# Exploring a minibinder's interface with an anti-sigma factor antagonist

The starting design is an 86-residue minibinder that rests a sheet and one helix against a mostly helical surface of its target, a bacterial anti-sigma factor antagonist. All structures and binding changes described here are computed predictions, not experimental observations.

Target sequence: MSVKANVRNDEETIEIEVSGRFDFNVHREFREAYENIDQKIEHPKYIINLGGTDYMDSSALGMLLLLREYAGGNGANIAITKCREEIKEILNISNFHLLFNVESVTH

Starting design: SMRKTNIDLTLKSGETVHTEGFFLPLEKVDENTDEGIAFVIYGKIFYVLKAIVDKDNNVVEIISKGELPDPDVDEFEEMLEELANQ

A model of the two together, with the target as the first chain:
């Protein structure tokens, strides 16, 4: 399973990459990706990179909401990047573009 | 914060059901109401709503209604419950 987390060079941004299926099977990996960051970052920015994600369901939406609450709720700074069209449509239908900064896909 | 709400949901059959949802407020409309996103699981269908909720946690207006792909409803609902209990 392929959830990877990295602190970017600015030491303020946490990038979480999800490859393959973003469904309940990665629930523990995804939570650990943001909870187990050793560095103390006071108000981190999150980038959720879905460039390698080919499937997403309601479990993934729930995982994103849990991250948002962890990151400060309405104060959270979370971008979702590199979405395929199918994934972007799910985010739009769910109104997640109102909760997260969903990157526009360049065609 | 996520809040539980009461919703009158109109199904495709035309039937209106009284059920519970999970509401994430995004913006105050006035001193007594919030606009935001509501999530309702009814039957085996996951509904996503843009809605206005009053101070007593009743949905007073549904602005838009969508349905999501076949959700893993038990796991998603557990996550919503976690959020609502924080």

The binder's helix lays F76, M79 and L83 along the target's helical stretch from S58 to E69, while binder E82 forms a salt bridge with target R31. From the sheet, binder L24, L26, I37, F39 and V48 cover a patch that includes target S94, F96, L98 and L99.

Each mutant is built on and compared with the template, the best design so far. Edits always refer to the binder.

## E75->L/F76->H

Q: What happens with leucine and histidine at these neighboring helix positions?

A: Predicted binding is much weaker. Binder L75 still touches target F24. F76, however, lay against target S58, L61, G62 and L65, and histidine keeps only the serine, to which it hydrogen-bonds. A polar ring probably suits this greasy surface poorly, though the two edits are not tested separately.

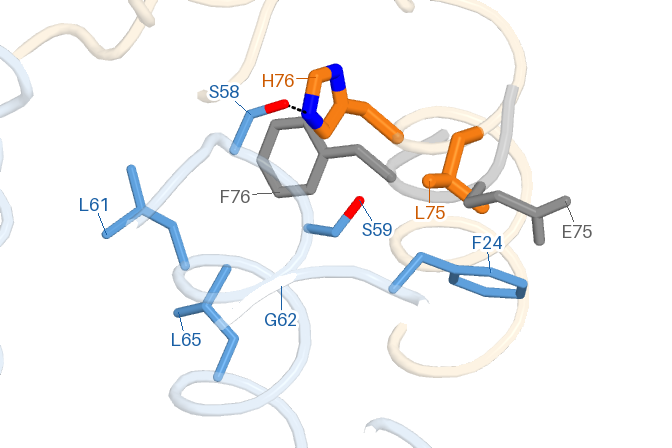
F76->H and E75->L near target F24, S58, L61 and L65, with old side chains gray, new ones orange and target residues blue. The close-ups each come from a single predicted structure, whose polar contacts are dashed; some don't hold up in repeat predictions, and the text doesn't count them.

## F39->A/E82->H

Q: How does alanine in the sheet combine with histidine in the helix?

A: The pair is expected to hurt badly. Binder F39 touched target L65 and F96, and binder E82 paired with target R31. Removing both ring and negative charge plausibly costs those interactions, but the mutant cannot be placed reliably on the target.

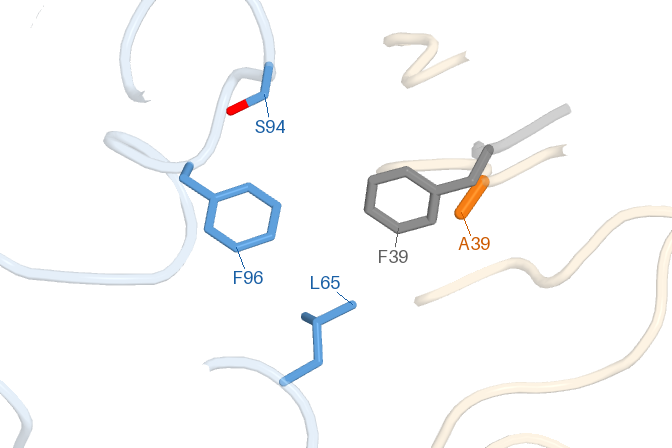
F39->A beside target L65, S94 and F96.

## K50->M/F76->L

Q: What do methionine at 50 and leucine at 76 do?

A: They weaken predicted binding. Binder M50 keeps target L98 and adds N95, while binder I37 loses target L98. Of the phenylalanine's four partners, binder L76 retains only target S58, suggesting that this position needs reach as well as hydrophobicity.

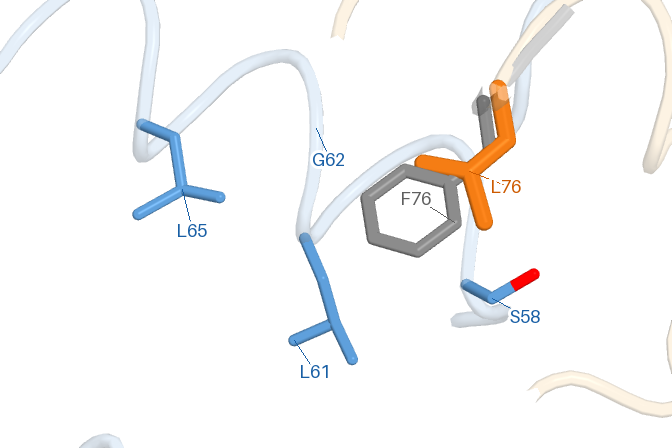
F76->L beside target S58, L61, G62 and L65.

## P69->D/L80->R

Q: What follows from adding charges in a loop and the helix?

A: Predicted binding is far weaker. Binder P69 had no lasting target contact, and binder L80 only grazed target L65. No dependable bound arrangement emerges, so contacts leave the result unexplained. The original residues may support the binder's own shape.

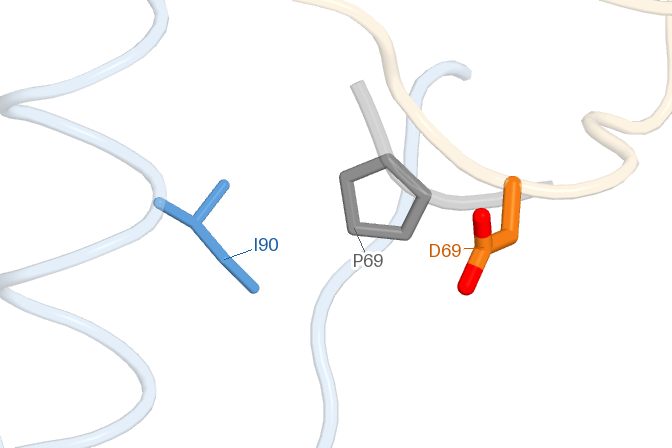
P69->D with target I90.

## L24->F/L26->F

Q: How do two phenylalanines compare with two leucines in the sheet?

A: Predicted binding is about the same, so the template stays. Both positions keep their partners, and binder F24 also reaches target L65 and E69. Backbone hydrogen bonds appear elsewhere, but the binder's helix gives up some packing on target L65 and L66, perhaps offsetting the gains.

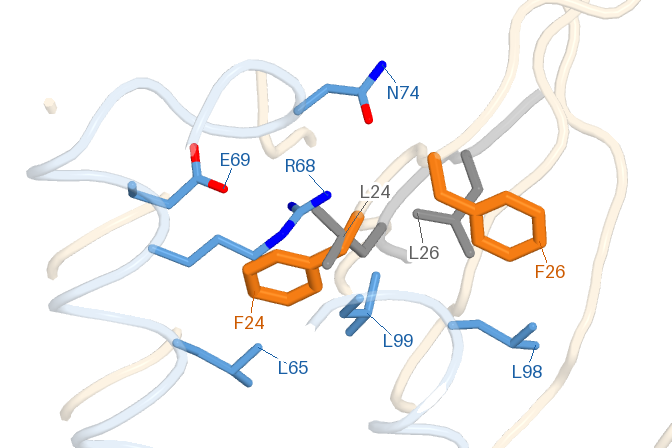
L24->F and L26->F near target L65, E69, L98 and L99.

## V48->I/M79->F

Q: What comes of larger hydrophobic residues at 48 and 79?

A: Binding is predicted to be weaker. Binder F79 touches the same target residues as methionine, including G62. Binder I48 adds a backbone hydrogen bond to target N95, while binder I37 and L68 lose target N95 and I93, respectively. A rigid ring at 79 may fit less comfortably, but the contacts do not settle the cause.

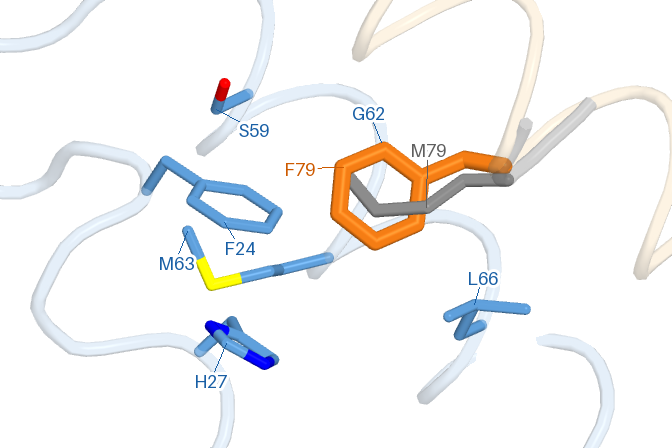
M79->F among target F24, S59, G62, M63 and L66.

## F39->Y/D72->A

Q: What if the sheet gains a hydroxyl and the loop sheds a charge?

A: Predicted binding is stronger, and both edits enter the template. Binder Y39 trades packing on target L65 and F96 for a hydrogen bond to the backbone of target S94. Binder A72 keeps its backbone hydrogen bond to target S58 and now touches D57 and S59 too. Removing an acid near target D57 may ease repulsion, although either edit could be responsible.

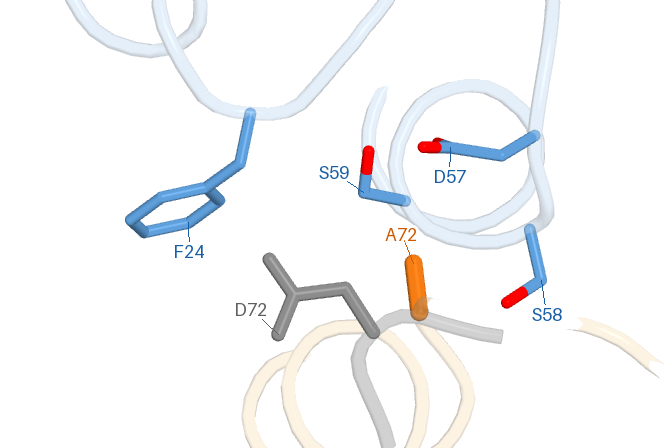
D72->A beside target D57, S58 and S59.

## M2->L/E75->S

Q: How does the new template respond to leucine at 2 and serine at 75?

A: These edits are expected to hurt. Position 2 loses a faint contact with target L65, binder S75 still meets target F24, and binder K50 slips off target L98. Such modest changes offer no clear explanation.

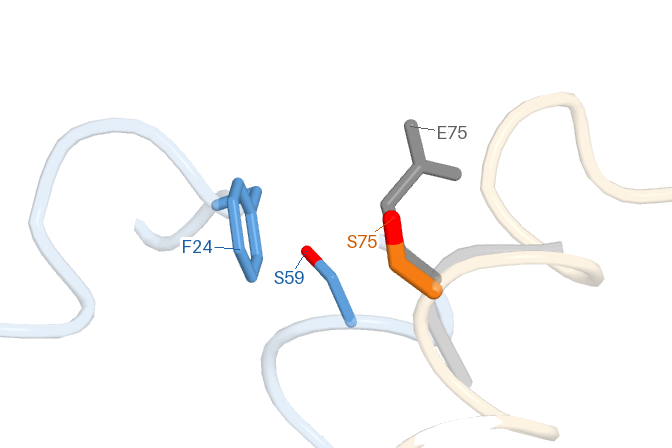
E75->S near target F24 and S59.

## P71->I/M79->Y

Q: What about isoleucine in the loop and tyrosine in the helix?

A: Predicted binding is weaker. Position 71 loses its glancing contact with target Y55. Binder Y79 keeps methionine's partners, but binder D70 and A72 stop packing against target D57 and S59, respectively. Either the bulky ring or the loss of proline could be shifting the loop.

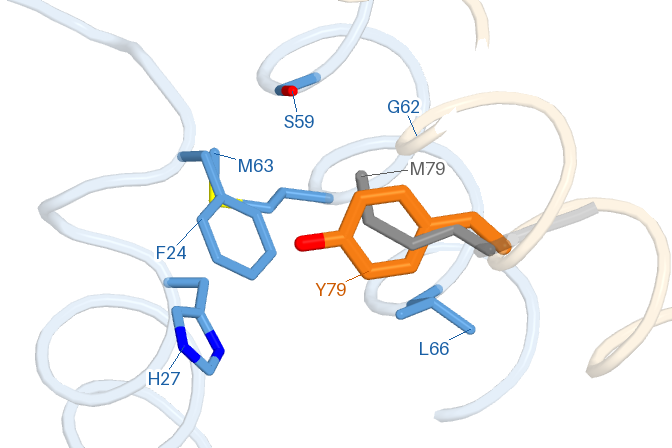
M79->Y among target F24, S59, G62, M63 and L66.

## S1->Y/Y39->W

Q: What is the effect of tyrosine at the chain's start and tryptophan at 39?

A: Predicted binding falls sharply. Position 1 only brushes target E69, before and after. Binder W39 lies against target L65, F96 and L99 but lacks the hydrogen bond to target S94, and binder P25 loses its backbone bond to target N74. Since phenylalanine also lacks that serine bond, tryptophan's bulk may be part of the problem.

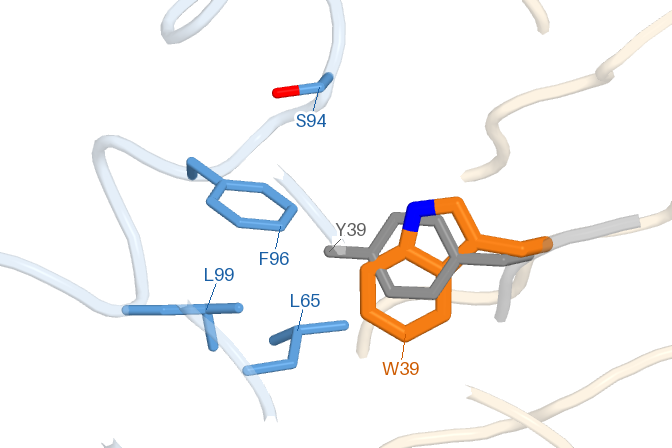
Y39->W beside target L65, S94, F96 and L99.

## L49->V/G66->K

Q: What happens on editing two strand positions that lack steady target contact?

A: The edits are expected to help, and both are carried forward. Binder V49 stays out of contact, whereas binder K66 now reaches target I93, presumably through the hydrocarbon part of lysine. Binder Y39 also gains target F96. The wider interface is a plausible cause, though valine may contribute indirectly.

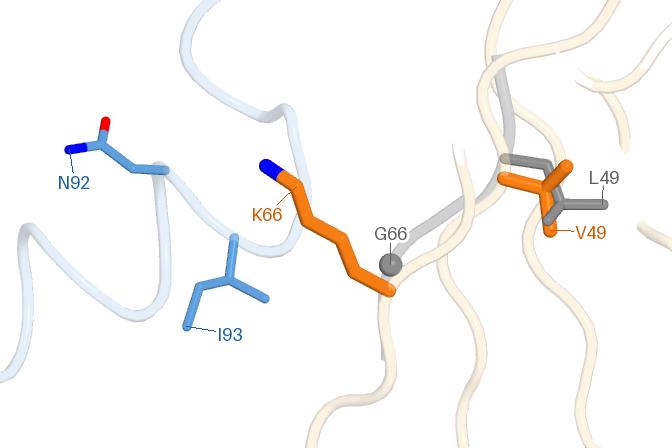
G66->K and L49->V with target N92 and I93.

## I37->Y/L83->I

Q: How do tyrosine at 37 and isoleucine at 83 fare?

A: This mutant has weaker predicted binding. Binder I83 keeps leucine's partners, but binder Y37 holds only target N95 and L98, losing L99. Binder L26, Y39 and V48 also lose contacts, which suggests that the sheet sits less snugly.

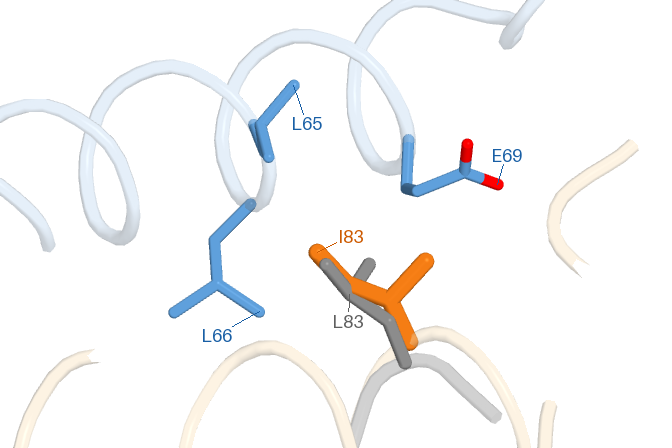
L83->I beside target L65, L66 and E69.

## K66->Y/D70->H

Q: What if rings replace two charged side chains?

A: Binding is expected to be much weaker. Binder Y66 only skims target I93. Binder D70 hydrogen-bonded to both the side chain and backbone of target S58, which histidine hardly reaches. Those bonds may have outweighed the aspartate's repulsion from target D57. Binder P71 gains backbone bonds to target S58, but binder A72 loses its own.

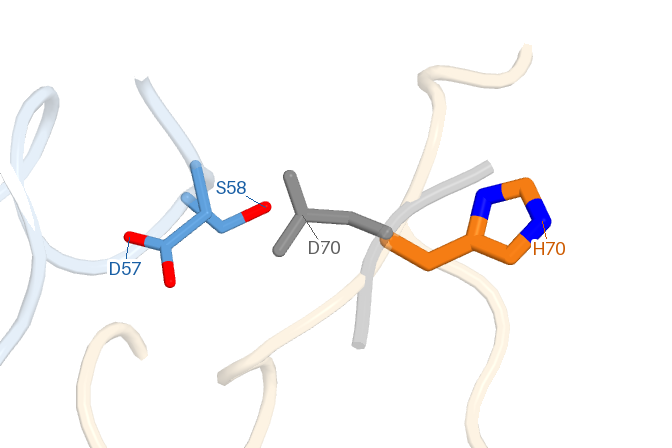
D70->H beside target D57 and S58.

## L26->I/M79->L

Q: What results from isoleucine at 26 and leucine at 79?

A: Predicted binding is essentially unchanged, and the template is kept. Binder I26 adds target L98 to its contact with L99. Binder L79 loses target M63 but keeps methionine's other partners, so a nonaromatic hydrophobic residue seems acceptable here.

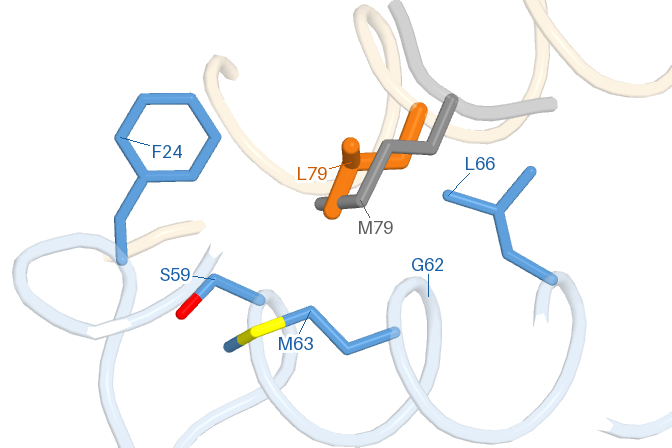
M79->L among target F24, S59, G62, M63 and L66.

## K50->R/L83->V

Q: How does arginine in the sheet go with valine in the helix?

A: The pair is expected to make little difference, and neither edit is adopted. Binder R50 rests on target L98, which lysine only grazed in this template, while binder L26 loses target L99. Though shorter than leucine, binder V83 still reaches target L65, L66 and E69.

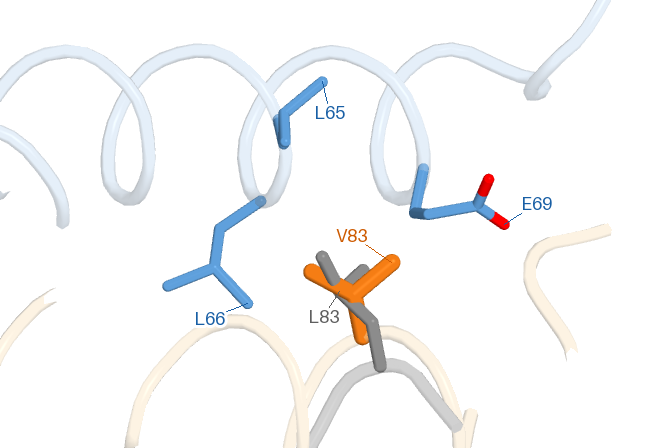
L83->V beside target L65, L66 and E69.

## M2->F/E82->G

Q: What do phenylalanine at 2 and glycine at 82 bring?

A: Predicted binding is weaker. Binder F2 makes fuller contact with target L65, but binder G82 loses both the salt bridge to target R31 and the packing on target L66. Binder Y39 also leaves target F96. The missing charge pair is a likely cost, and glycine tends to destabilize helices.

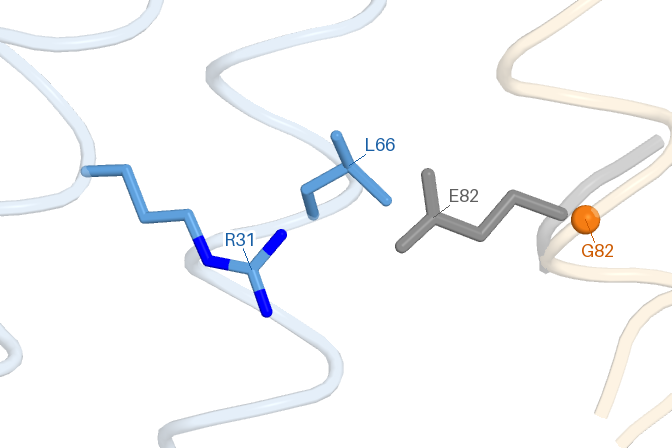
E82->G near target R31 and L66.

## F46->Y/L83->K

Q: What happens when positions 46 and 83 become more polar?

A: The change is expected to hurt greatly. Binder Y46 keeps target L61 but loses S58, and binder K83 retains only target L66. Binder E82 loses its salt bridge, and binder K66 leaves target I93. A charge beside the target's leucines may unseat the helix, though tyrosine could share the blame.

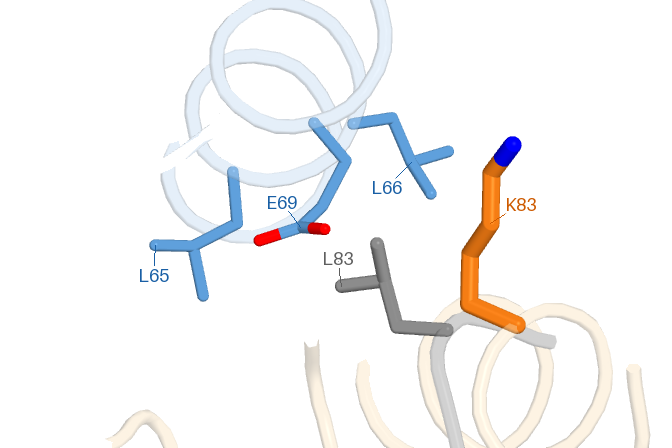
L83->K beside target L65, L66 and E69.

## Y39->F/V48->S

Q: What if phenylalanine returns to 39 while 48 becomes serine?

A: Predicted binding is stronger, and this mutant becomes the template. Binder F39 gives up the hydrogen bond to the backbone of target S94, keeps target F96 and regains L65. Where valine only packed, binder S48 hydrogen-bonds to that same backbone and to target N95. Serine appears to take over the polar role, leaving the ring free to pack.

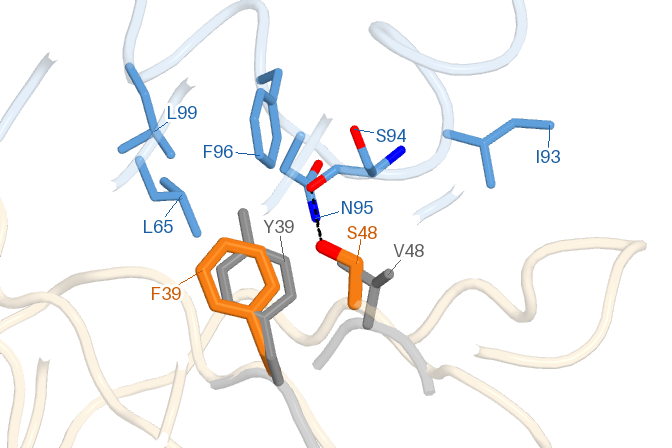
Y39->F and V48->S near target L65, S94, N95 and F96.

## The design with V48->S/L49->V/G66->K/D72->A

This last template is the best overall, with much stronger predicted binding than the starting design.

Final sequence: SMRKTNIDLTLKSGETVHTEGFFLPLEKVDENTDEGIAFVIYGKIFYSVKAIVDKDNNVVEIISKKELPDPAVDEFEEMLEELANQ

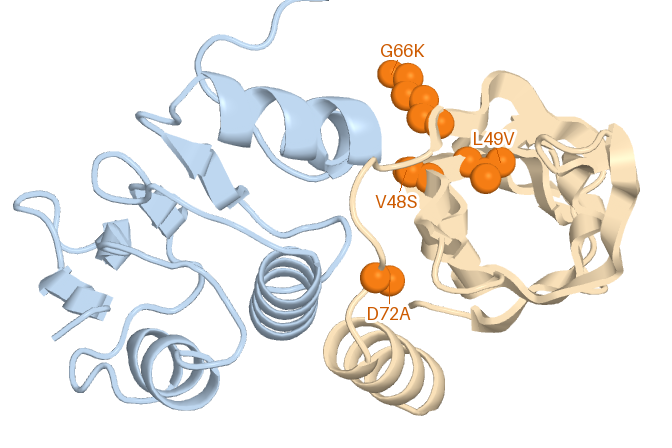
The whole final complex, with the target pale blue, the binder pale orange and side chains that differ from the start as orange spheres.

Against this target, the predictions favor a hydrophobic helix face on the binder: phenylalanine at 76, methionine or leucine at 79, and leucine or valine at 83. Beside it, they favor glutamate at 82 to pair with target R31.

In the binder's sheet, they favor hydrophobic residues at 24, 26 and 37 around target L99, with phenylalanines at 39 and 46. The preferred combination adds serine at 48 to bond with target S94 and N95, and lysine at 66 to reach target I93. In the loop near target D57 and S58, it keeps aspartate at 70 and has alanine at 72.

The predictions argue against rings at 79, tryptophan or alanine at 39, tyrosine at 37, smaller residues at 76, positive charge at 80 or 83, and removal of the acid at 82. Because the edits come in pairs, each of these single-position preferences remains an inference.